# Single changes to a minibinder against UPF0235 protein V22_14070

The target, UPF0235 protein V22_14070 from Planctomycetaceae: MTSSGEVELTVTSDGIRLPVQARPSAKKNGILGVHDGRLKVAVTQAPEQGKANKAIVDVLAKLLGLKRSQIALQSGATSTQKNFIVTGVTQDELNARLQPFI

The starting design, a 68-residue minibinder: MPVTQEEIARLGIKLLRLARKTGDEDAAEVAGVFQDALLENPSQAGYALAKRVFERLIRRLERELASR

This is the structural model for those sequences.
Amino acid sequence: MTSSGEVELTVTSDGIRLPVQARPSAKKNGILGVHDGRLKVAVTQAPEQGKANKAIVDVLAKLLGLKRSQIALQSGATSTQKNFIVTGVTQDELNARLQPFI
Amino acid sequence: MPVTQEEIARLGIKLLRLARKTGDEDAAEVAGVFQDALLENPSQAGYALAKRVFERLIRRLERELASR
Repeated sequence: MTSSGEVELTVTSDGIRLPVQARPSAKKNGILGVHDGRLKVAVTQAPEQGKANKAIVDVLAKLLGLKRSQIALQSGATSTQKNFIVTGVTQDELNARLQPFI
Repeated sequence: MPVTQEEIARLGIKLLRLARKTGDEDAAEVAGVFQDALLENPSQAGYALAKRVFERLIRRLERELASR
């Protein structure tokens, strides 16, 4: 198992906060487990100019079975540590969707 | 005062929720287009524009719901 903990999901008034550790310039897109309470998300895009942000949303939508409109970048547009707000699902539902990857 | 990324995320989420409640697919598309643009090219000018557009649409949709 590549992870040693849970993703630190938080219920907020706007939805579920999903903390992410981005790994840009990776060999393949994917979810790589958990690092320090953050979901590790690999994308092939380079880190500069915001390219990784859209790719991360696409990976999350595809792999977690969410619509892109359910995933909003809350913070960290220029940081590898990012927070997203996921709407339209409960914390328990989101946890269940994450299990195959952590 | 600068518009924060967090504020735009909150406004976008609220706009999408209102668009869903009212069935306003055009408002939902506007929110998506702005959010996608800001994902690729975050900027203070973009955040400021998004805030003005989102707040206007939110006020319009809130008035529509109140009249139903």

The site spanned strands and helices of the target. The binder's first helix lay against the strands, with Gln5, Glu6 and Ile13 covering target Ala72 through Ala77, Ile85 and Thr87. On its second helix, Leu39 sat among target Asn53, Lys54, Val57 and Leu73, while Asp36 and Glu40 formed salt bridges with target Arg68 and Lys54, respectively.

Nothing was measured experimentally; all structures and binding effects are computational predictions.

## 1. Threonine in place of Leu16

Leu16, on the binder's first helix, only grazed target Ser69. For predicted binding, threonine here was of little consequence, and the starting design remained the running best. Thr16 made no lasting contact with the target, which suggested that the leucine had contributed little.

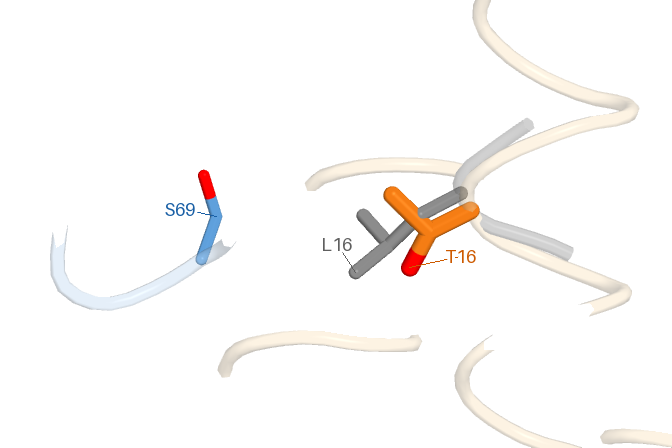
Threonine in place of binder Leu16 near target Ser69, with the old side chain gray, the new one orange and the target's residues blue. Dashes in these pictures mark polar contacts in a single prediction; the description keeps to bonds found in a majority of the models.

## 2. Valine in place of Leu39

Leu39, on the binder's second helix, rested against target Asn53, Lys54, Val57 and Leu73, and its backbone hydrogen-bonded to Asn53. Our model estimated that valine greatly diminished binding, and the change was dropped.

Val39 kept the hydrogen bond and still touched Asn53 and Lys54, but no longer reached Val57 or Leu73. The salt bridge from binder Glu40 to target Lys54 also disappeared. Valine is a carbon shorter and branches next to the backbone, so it probably left the hydrophobic part of this pocket unfilled.

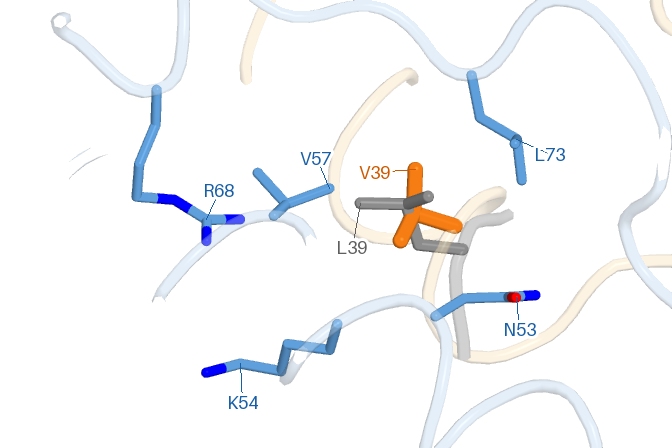
Valine in place of binder Leu39, with target Asn53, Lys54, Val57 and Leu73.

## 3. Histidine in place of Gln5

Gln5, early in the binder's first helix, lay against target Leu73, Gln74, Ser75 and Ala77 and hydrogen-bonded to the backbone of Gly76 and Ala77. All told, the histidine mutant was predicted to bind far more weakly, and it was set aside. It could not be placed reliably on the target, so its contacts were unknown. A rigid ring may have fitted poorly where flexible glutamine had followed the target's backbone.

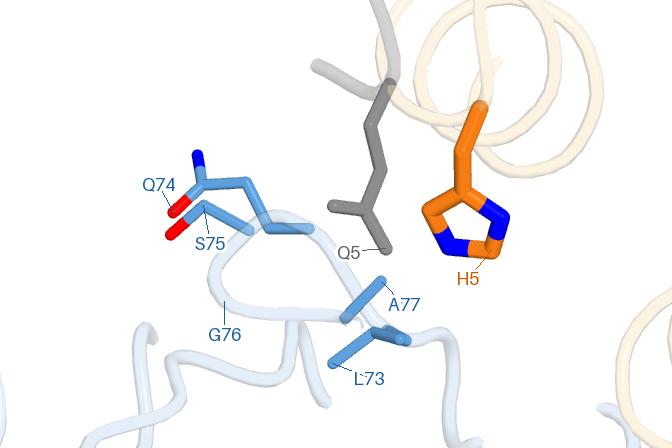
Histidine in place of binder Gln5, with target Leu73 through Ala77.

## 4. Tyrosine in place of Leu39

The binder was altered by tyrosine in place of Leu39, which had reached target Val57 and Leu73. Its modelled grip was thereby loosened severely, and leucine stayed. No dependable bound structure emerged. The long, flat side chain was plausibly too large for the pocket, and its hydroxyl would have been costly to bury without a partner.

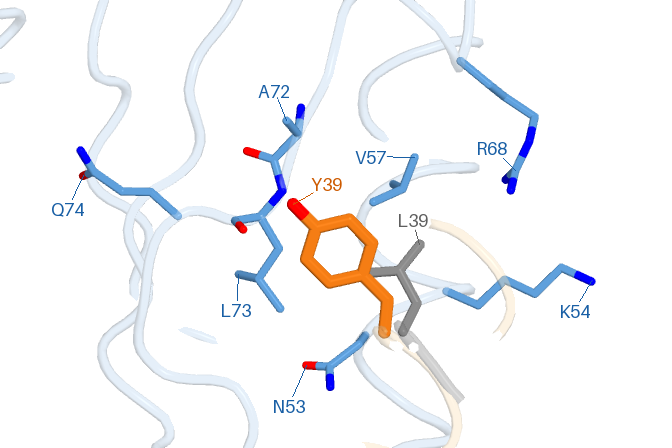
Tyrosine in place of binder Leu39, laid onto the earlier design's pose, with target residues including Asn53, Lys54, Val57 and Leu73.

## 5. Phenylalanine in place of Leu39

This mutant put a nonpolar ring where binder Leu39 had nestled between the target's Asn53 helix and Leu73 strand. The binder was now expected to bind much less readily, and the change was discarded. Its position on the target was again uncertain. Since phenylalanine lacks tyrosine's hydroxyl, the bulk and shape of the ring seemed the likelier problem for both.

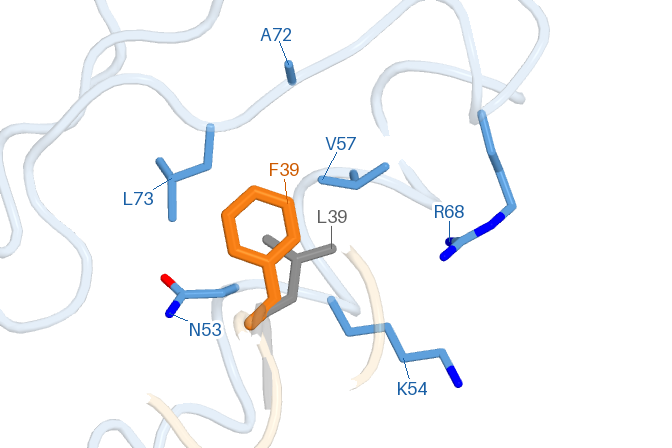
Phenylalanine in place of binder Leu39, overlaid on the earlier design's pose, with target residues including Lys54, Val57, Arg68 and Leu73.

## 6. Threonine in place of Gln5

A short, branched side chain replaced binder Gln5, which had stretched along the target from Leu73 to Ala77. The resulting complex was predicted to be tighter than the starting one, and this mutant became the running best.

Thr5 touched only target Leu73 and Gln74, giving up the hydrogen bonds to the loop. Farther along the helix, binder Arg17 gained a hydrogen bond to the backbone of target Asp14. A compact residue may have let the whole helix settle more favorably against the strands.

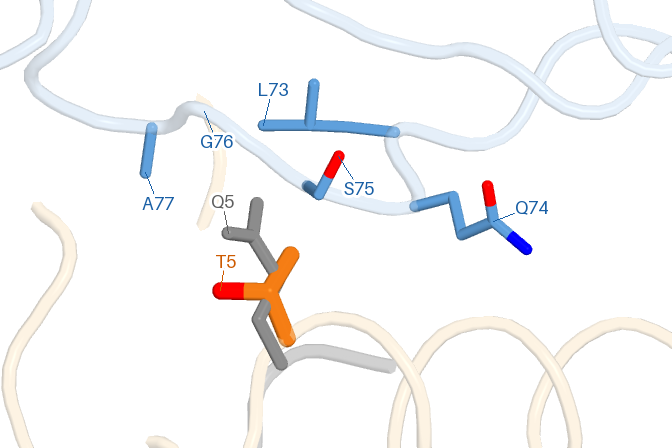
Threonine in place of binder Gln5, with target Leu73 through Ala77.

## 7. Lysine in place of Leu16

In the running best, now carrying Thr5, binder Leu16 still only brushed target Ser69. For computed binding, lysine here was harmful, and it was not kept. Lys16 did form a hydrogen bond to the backbone of Ser69, so the contacts did not explain the loss. One possibility was repulsion from the positive charge of neighboring target Arg68.

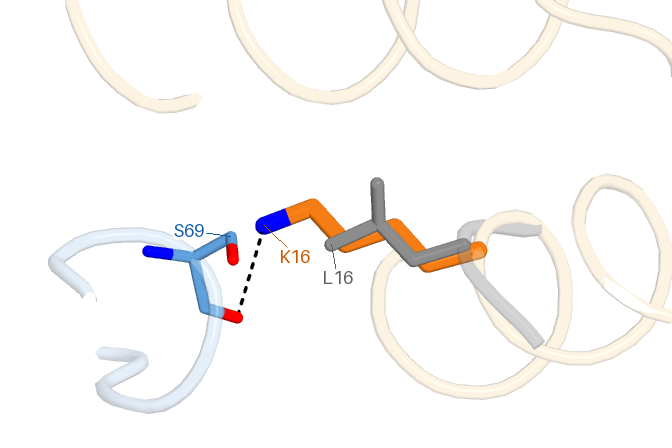
Lysine in place of binder Leu16, with target Ser69.

## 8. Asparagine in place of Arg17

Arg17, on the binder's first helix, hydrogen-bonded to the backbone of target Asp14. Our model estimated that asparagine diminished binding, so arginine was retained. Asn17 had no stable contact with the target. It was probably too short to reach that loop, and it lacked a positive charge to attract the aspartate.

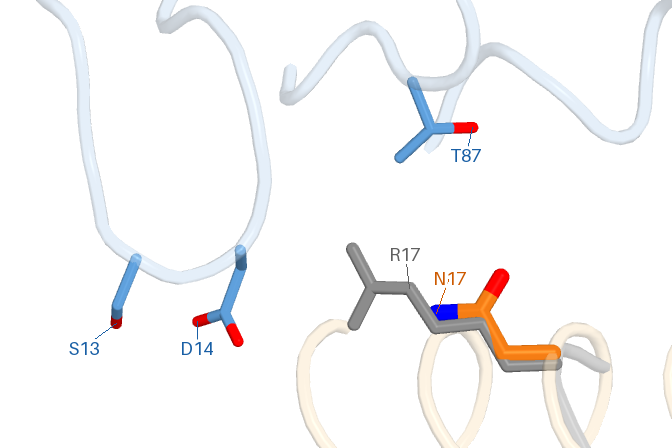
Asparagine in place of binder Arg17, with target Ser13, Asp14 and Thr87.

## 9. Phenylalanine in place of Leu16

An aromatic ring replaced binder Leu16 and its glancing contact with target Ser69. All told, this mutant was predicted to bind more strongly, and it became the running best, carrying both Thr5 and Phe16.

Phe16 made fuller contact with Ser69, probably because the broad ring spanned a gap that leucine had left open, without adding a charge as lysine had. Binder Arg17 lost its hydrogen bond to target Asp14, so that particular bond appeared dispensable.

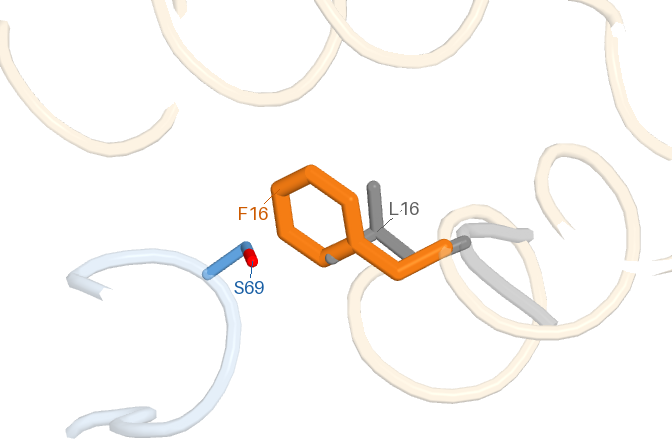
Phenylalanine in place of binder Leu16, with target Ser69.

## 10. Phenylalanine in place of Thr5

The binder was altered by phenylalanine in place of Thr5, which had rested on target Leu73 and Gln74. Its predicted grip was thereby greatly loosened, and threonine stayed. The model found no trustworthy arrangement for the pair. Together with the histidine result, this suggested that position 5 lay too close to the target's strand to accommodate a ring.

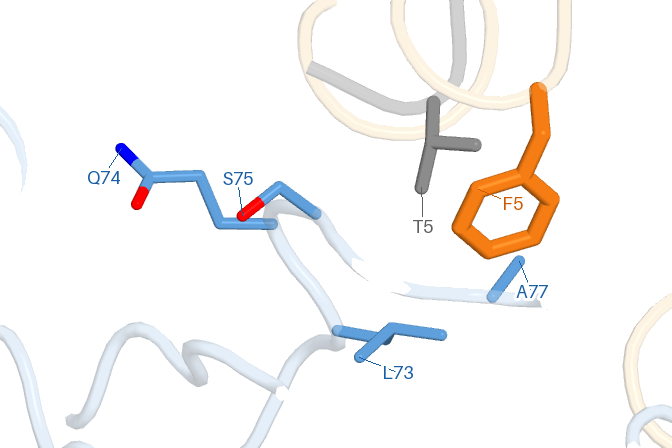
Phenylalanine in place of binder Thr5, with target Leu73, Gln74, Ser75 and Ala77.

## 11. Glutamate in place of Leu39

This change put a negative charge where binder Leu39 had met target Asn53, Lys54, Val57 and Leu73. The binder was now expected to bind far less readily, and the running best stood. No reliable complex was obtained. Stripping water from a carboxylate beside Val57 and Leu73 would probably cost more than any attraction to Lys54 could repay.

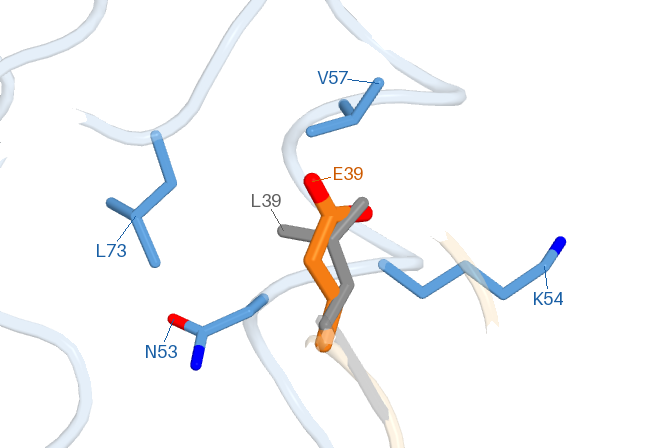
Glutamate in place of binder Leu39, with target Asn53, Lys54, Val57 and Leu73.

## 12. Aspartate in place of Ala9

Ala9, on the binder's first helix, lightly touched target Ala72, Leu73 and Gln74. The complex bearing aspartate was computed to be much looser than with the running best, and alanine was kept. The mutant had no well-defined placement. Despite its faint contacts, alanine probably occupied a narrow space between helix and strand, with little room for a larger, charged group. Aspartate also tends to destabilize helices.

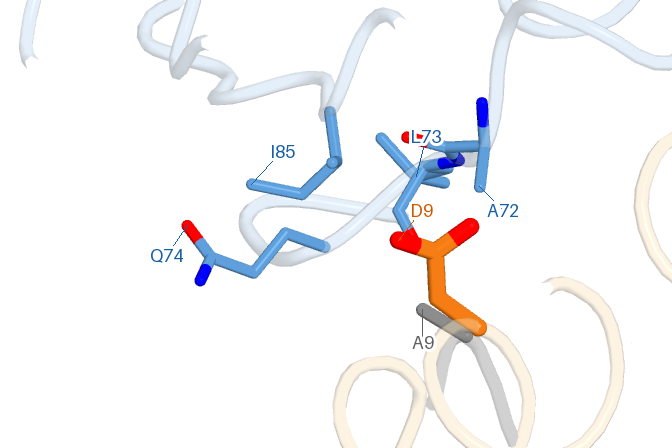
Aspartate in place of binder Ala9, laid onto the earlier design's pose, with target Ala72, Leu73, Gln74 and Ile85.

## 13. Asparagine in place of Asp36

Asp36, on the binder's second helix, leaned on target Lys54 and formed a salt bridge with target Arg68. For predicted binding, asparagine was very harmful, and the change was dropped. Asn36 still touched Lys54, but the salt bridge was gone. Because the two side chains are nearly the same size, the result pointed to the negative charge as the important feature in this basic patch.

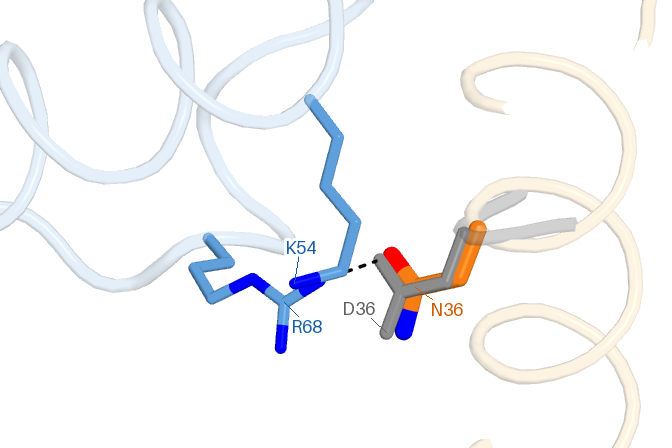
Asparagine in place of binder Asp36, with target Lys54 and Arg68.

## 14. Alanine in place of Leu39

A methyl group replaced the side chain of binder Leu39, which had contacted target Asn53, Lys54, Val57 and Leu73. Our model estimated that this sharply diminished binding, and leucine was again retained. The bound arrangement was unresolved. Like valine, alanine was presumably too short to fill the pocket, which seemed to select for size and shape as well as nonpolar character.

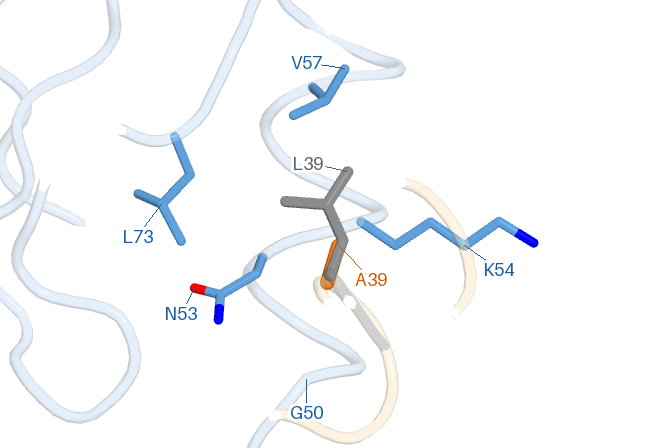
Alanine in place of binder Leu39, with target Gly50, Asn53, Lys54, Val57 and Leu73.

## 15. Lysine in place of Glu6

Glu6, on the binder's first helix, lay against target Gln74, and their backbones shared a hydrogen bond. All told, the lysine mutant was predicted to bind about as strongly, and the running best was unchanged. Lys6 preserved both the packing and the hydrogen bond. Reversing the charge probably mattered little because that bond used only main-chain atoms.

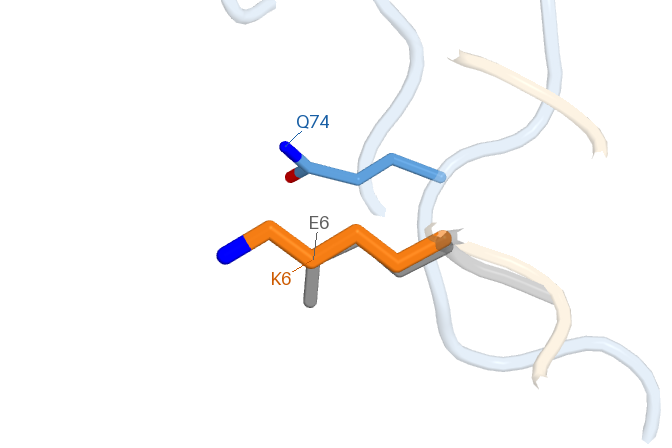
Lysine in place of binder Glu6, with target Gln74.

## 16. Tyrosine in place of Asp36

The binder was altered by tyrosine in place of Asp36, the neighbor of target Lys54 and charge partner of target Arg68. Its modelled hold was thereby much weakened, and aspartate stayed. No convincing bound structure was available to inspect. As with asparagine, loss of the negative charge was a likely cause, perhaps compounded by the ring's bulk.

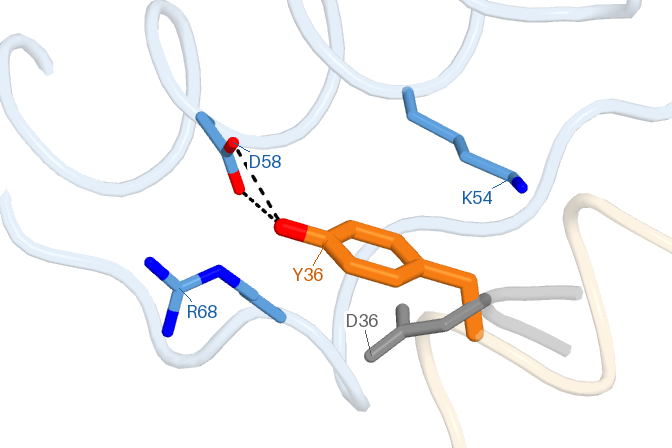
Tyrosine in place of binder Asp36, with target Lys54, Asp58 and Arg68.

## 17. Leucine in place of Glu6

A nonpolar residue replaced binder Glu6 beside target Gln74. The binder was expected to bind much as before, and the change was not carried forward. Leu6 kept the backbone hydrogen bond and still lay against Gln74. With acidic, basic and nonpolar residues faring alike, this position appeared to contribute mainly through its backbone.

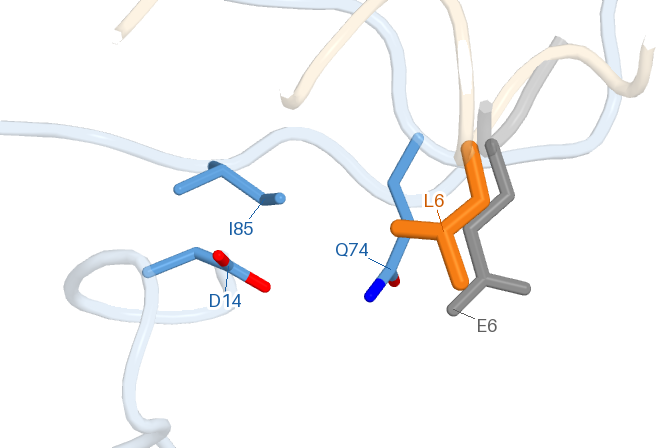
Leucine in place of binder Glu6, with target Asp14, Gln74 and Ile85.

## The final design

The overall best was mutant 9, with threonine in place of Gln5 and phenylalanine in place of Leu16. It was predicted to bind far better than the starting design, and its interface was modelled with confidence.

Its sequence: MPVTTEEIARLGIKLFRLARKTGDEDAAEVAGVFQDALLENPSQAGYALAKRVFERLIRRLERELASR

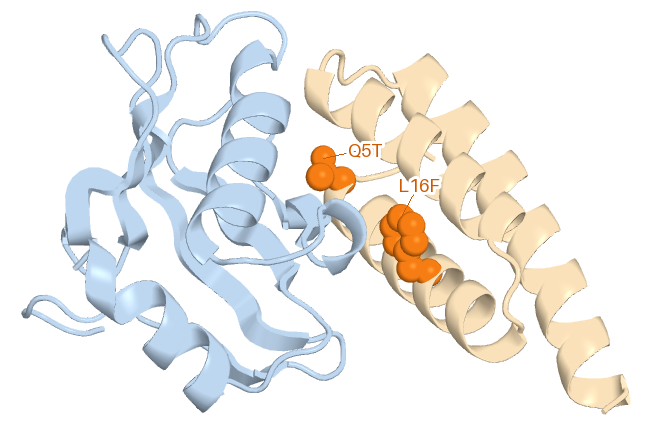
The whole final complex, with the target pale blue, the binder pale orange and the changed side chains, Thr5 and Phe16, as orange spheres.

## What this target wants from a binder

On the binder's second helix, the predictions favored leucine at 39, reaching target Val57 and Leu73, and negatively charged aspartate at 36, pairing with target Arg68. Shorter, aromatic or acidic residues at 39, and both neutral replacements at 36, brought large predicted losses.

On the first helix, they favored compact threonine at 5, small alanine at 9, phenylalanine at 16 against target Ser69, and arginine over asparagine at 17. Position 6 tolerated varied side chains while its backbone bonded to target Gln74. In the final model, binder Arg10 also formed a salt bridge with target Asp14, binder Ile13 covered target Ala72, Ile85 and Thr87, and binder Pro42 met target Gly50 and Ala77, though none of these positions was varied.

The predictions argued against rings at 5, aspartate at 9 and lysine at 16. Overall, they favored small side chains where the first helix ran close to the target's strand, an aromatic ring at the edge of the site, and a snug leucine beside an intact salt bridge.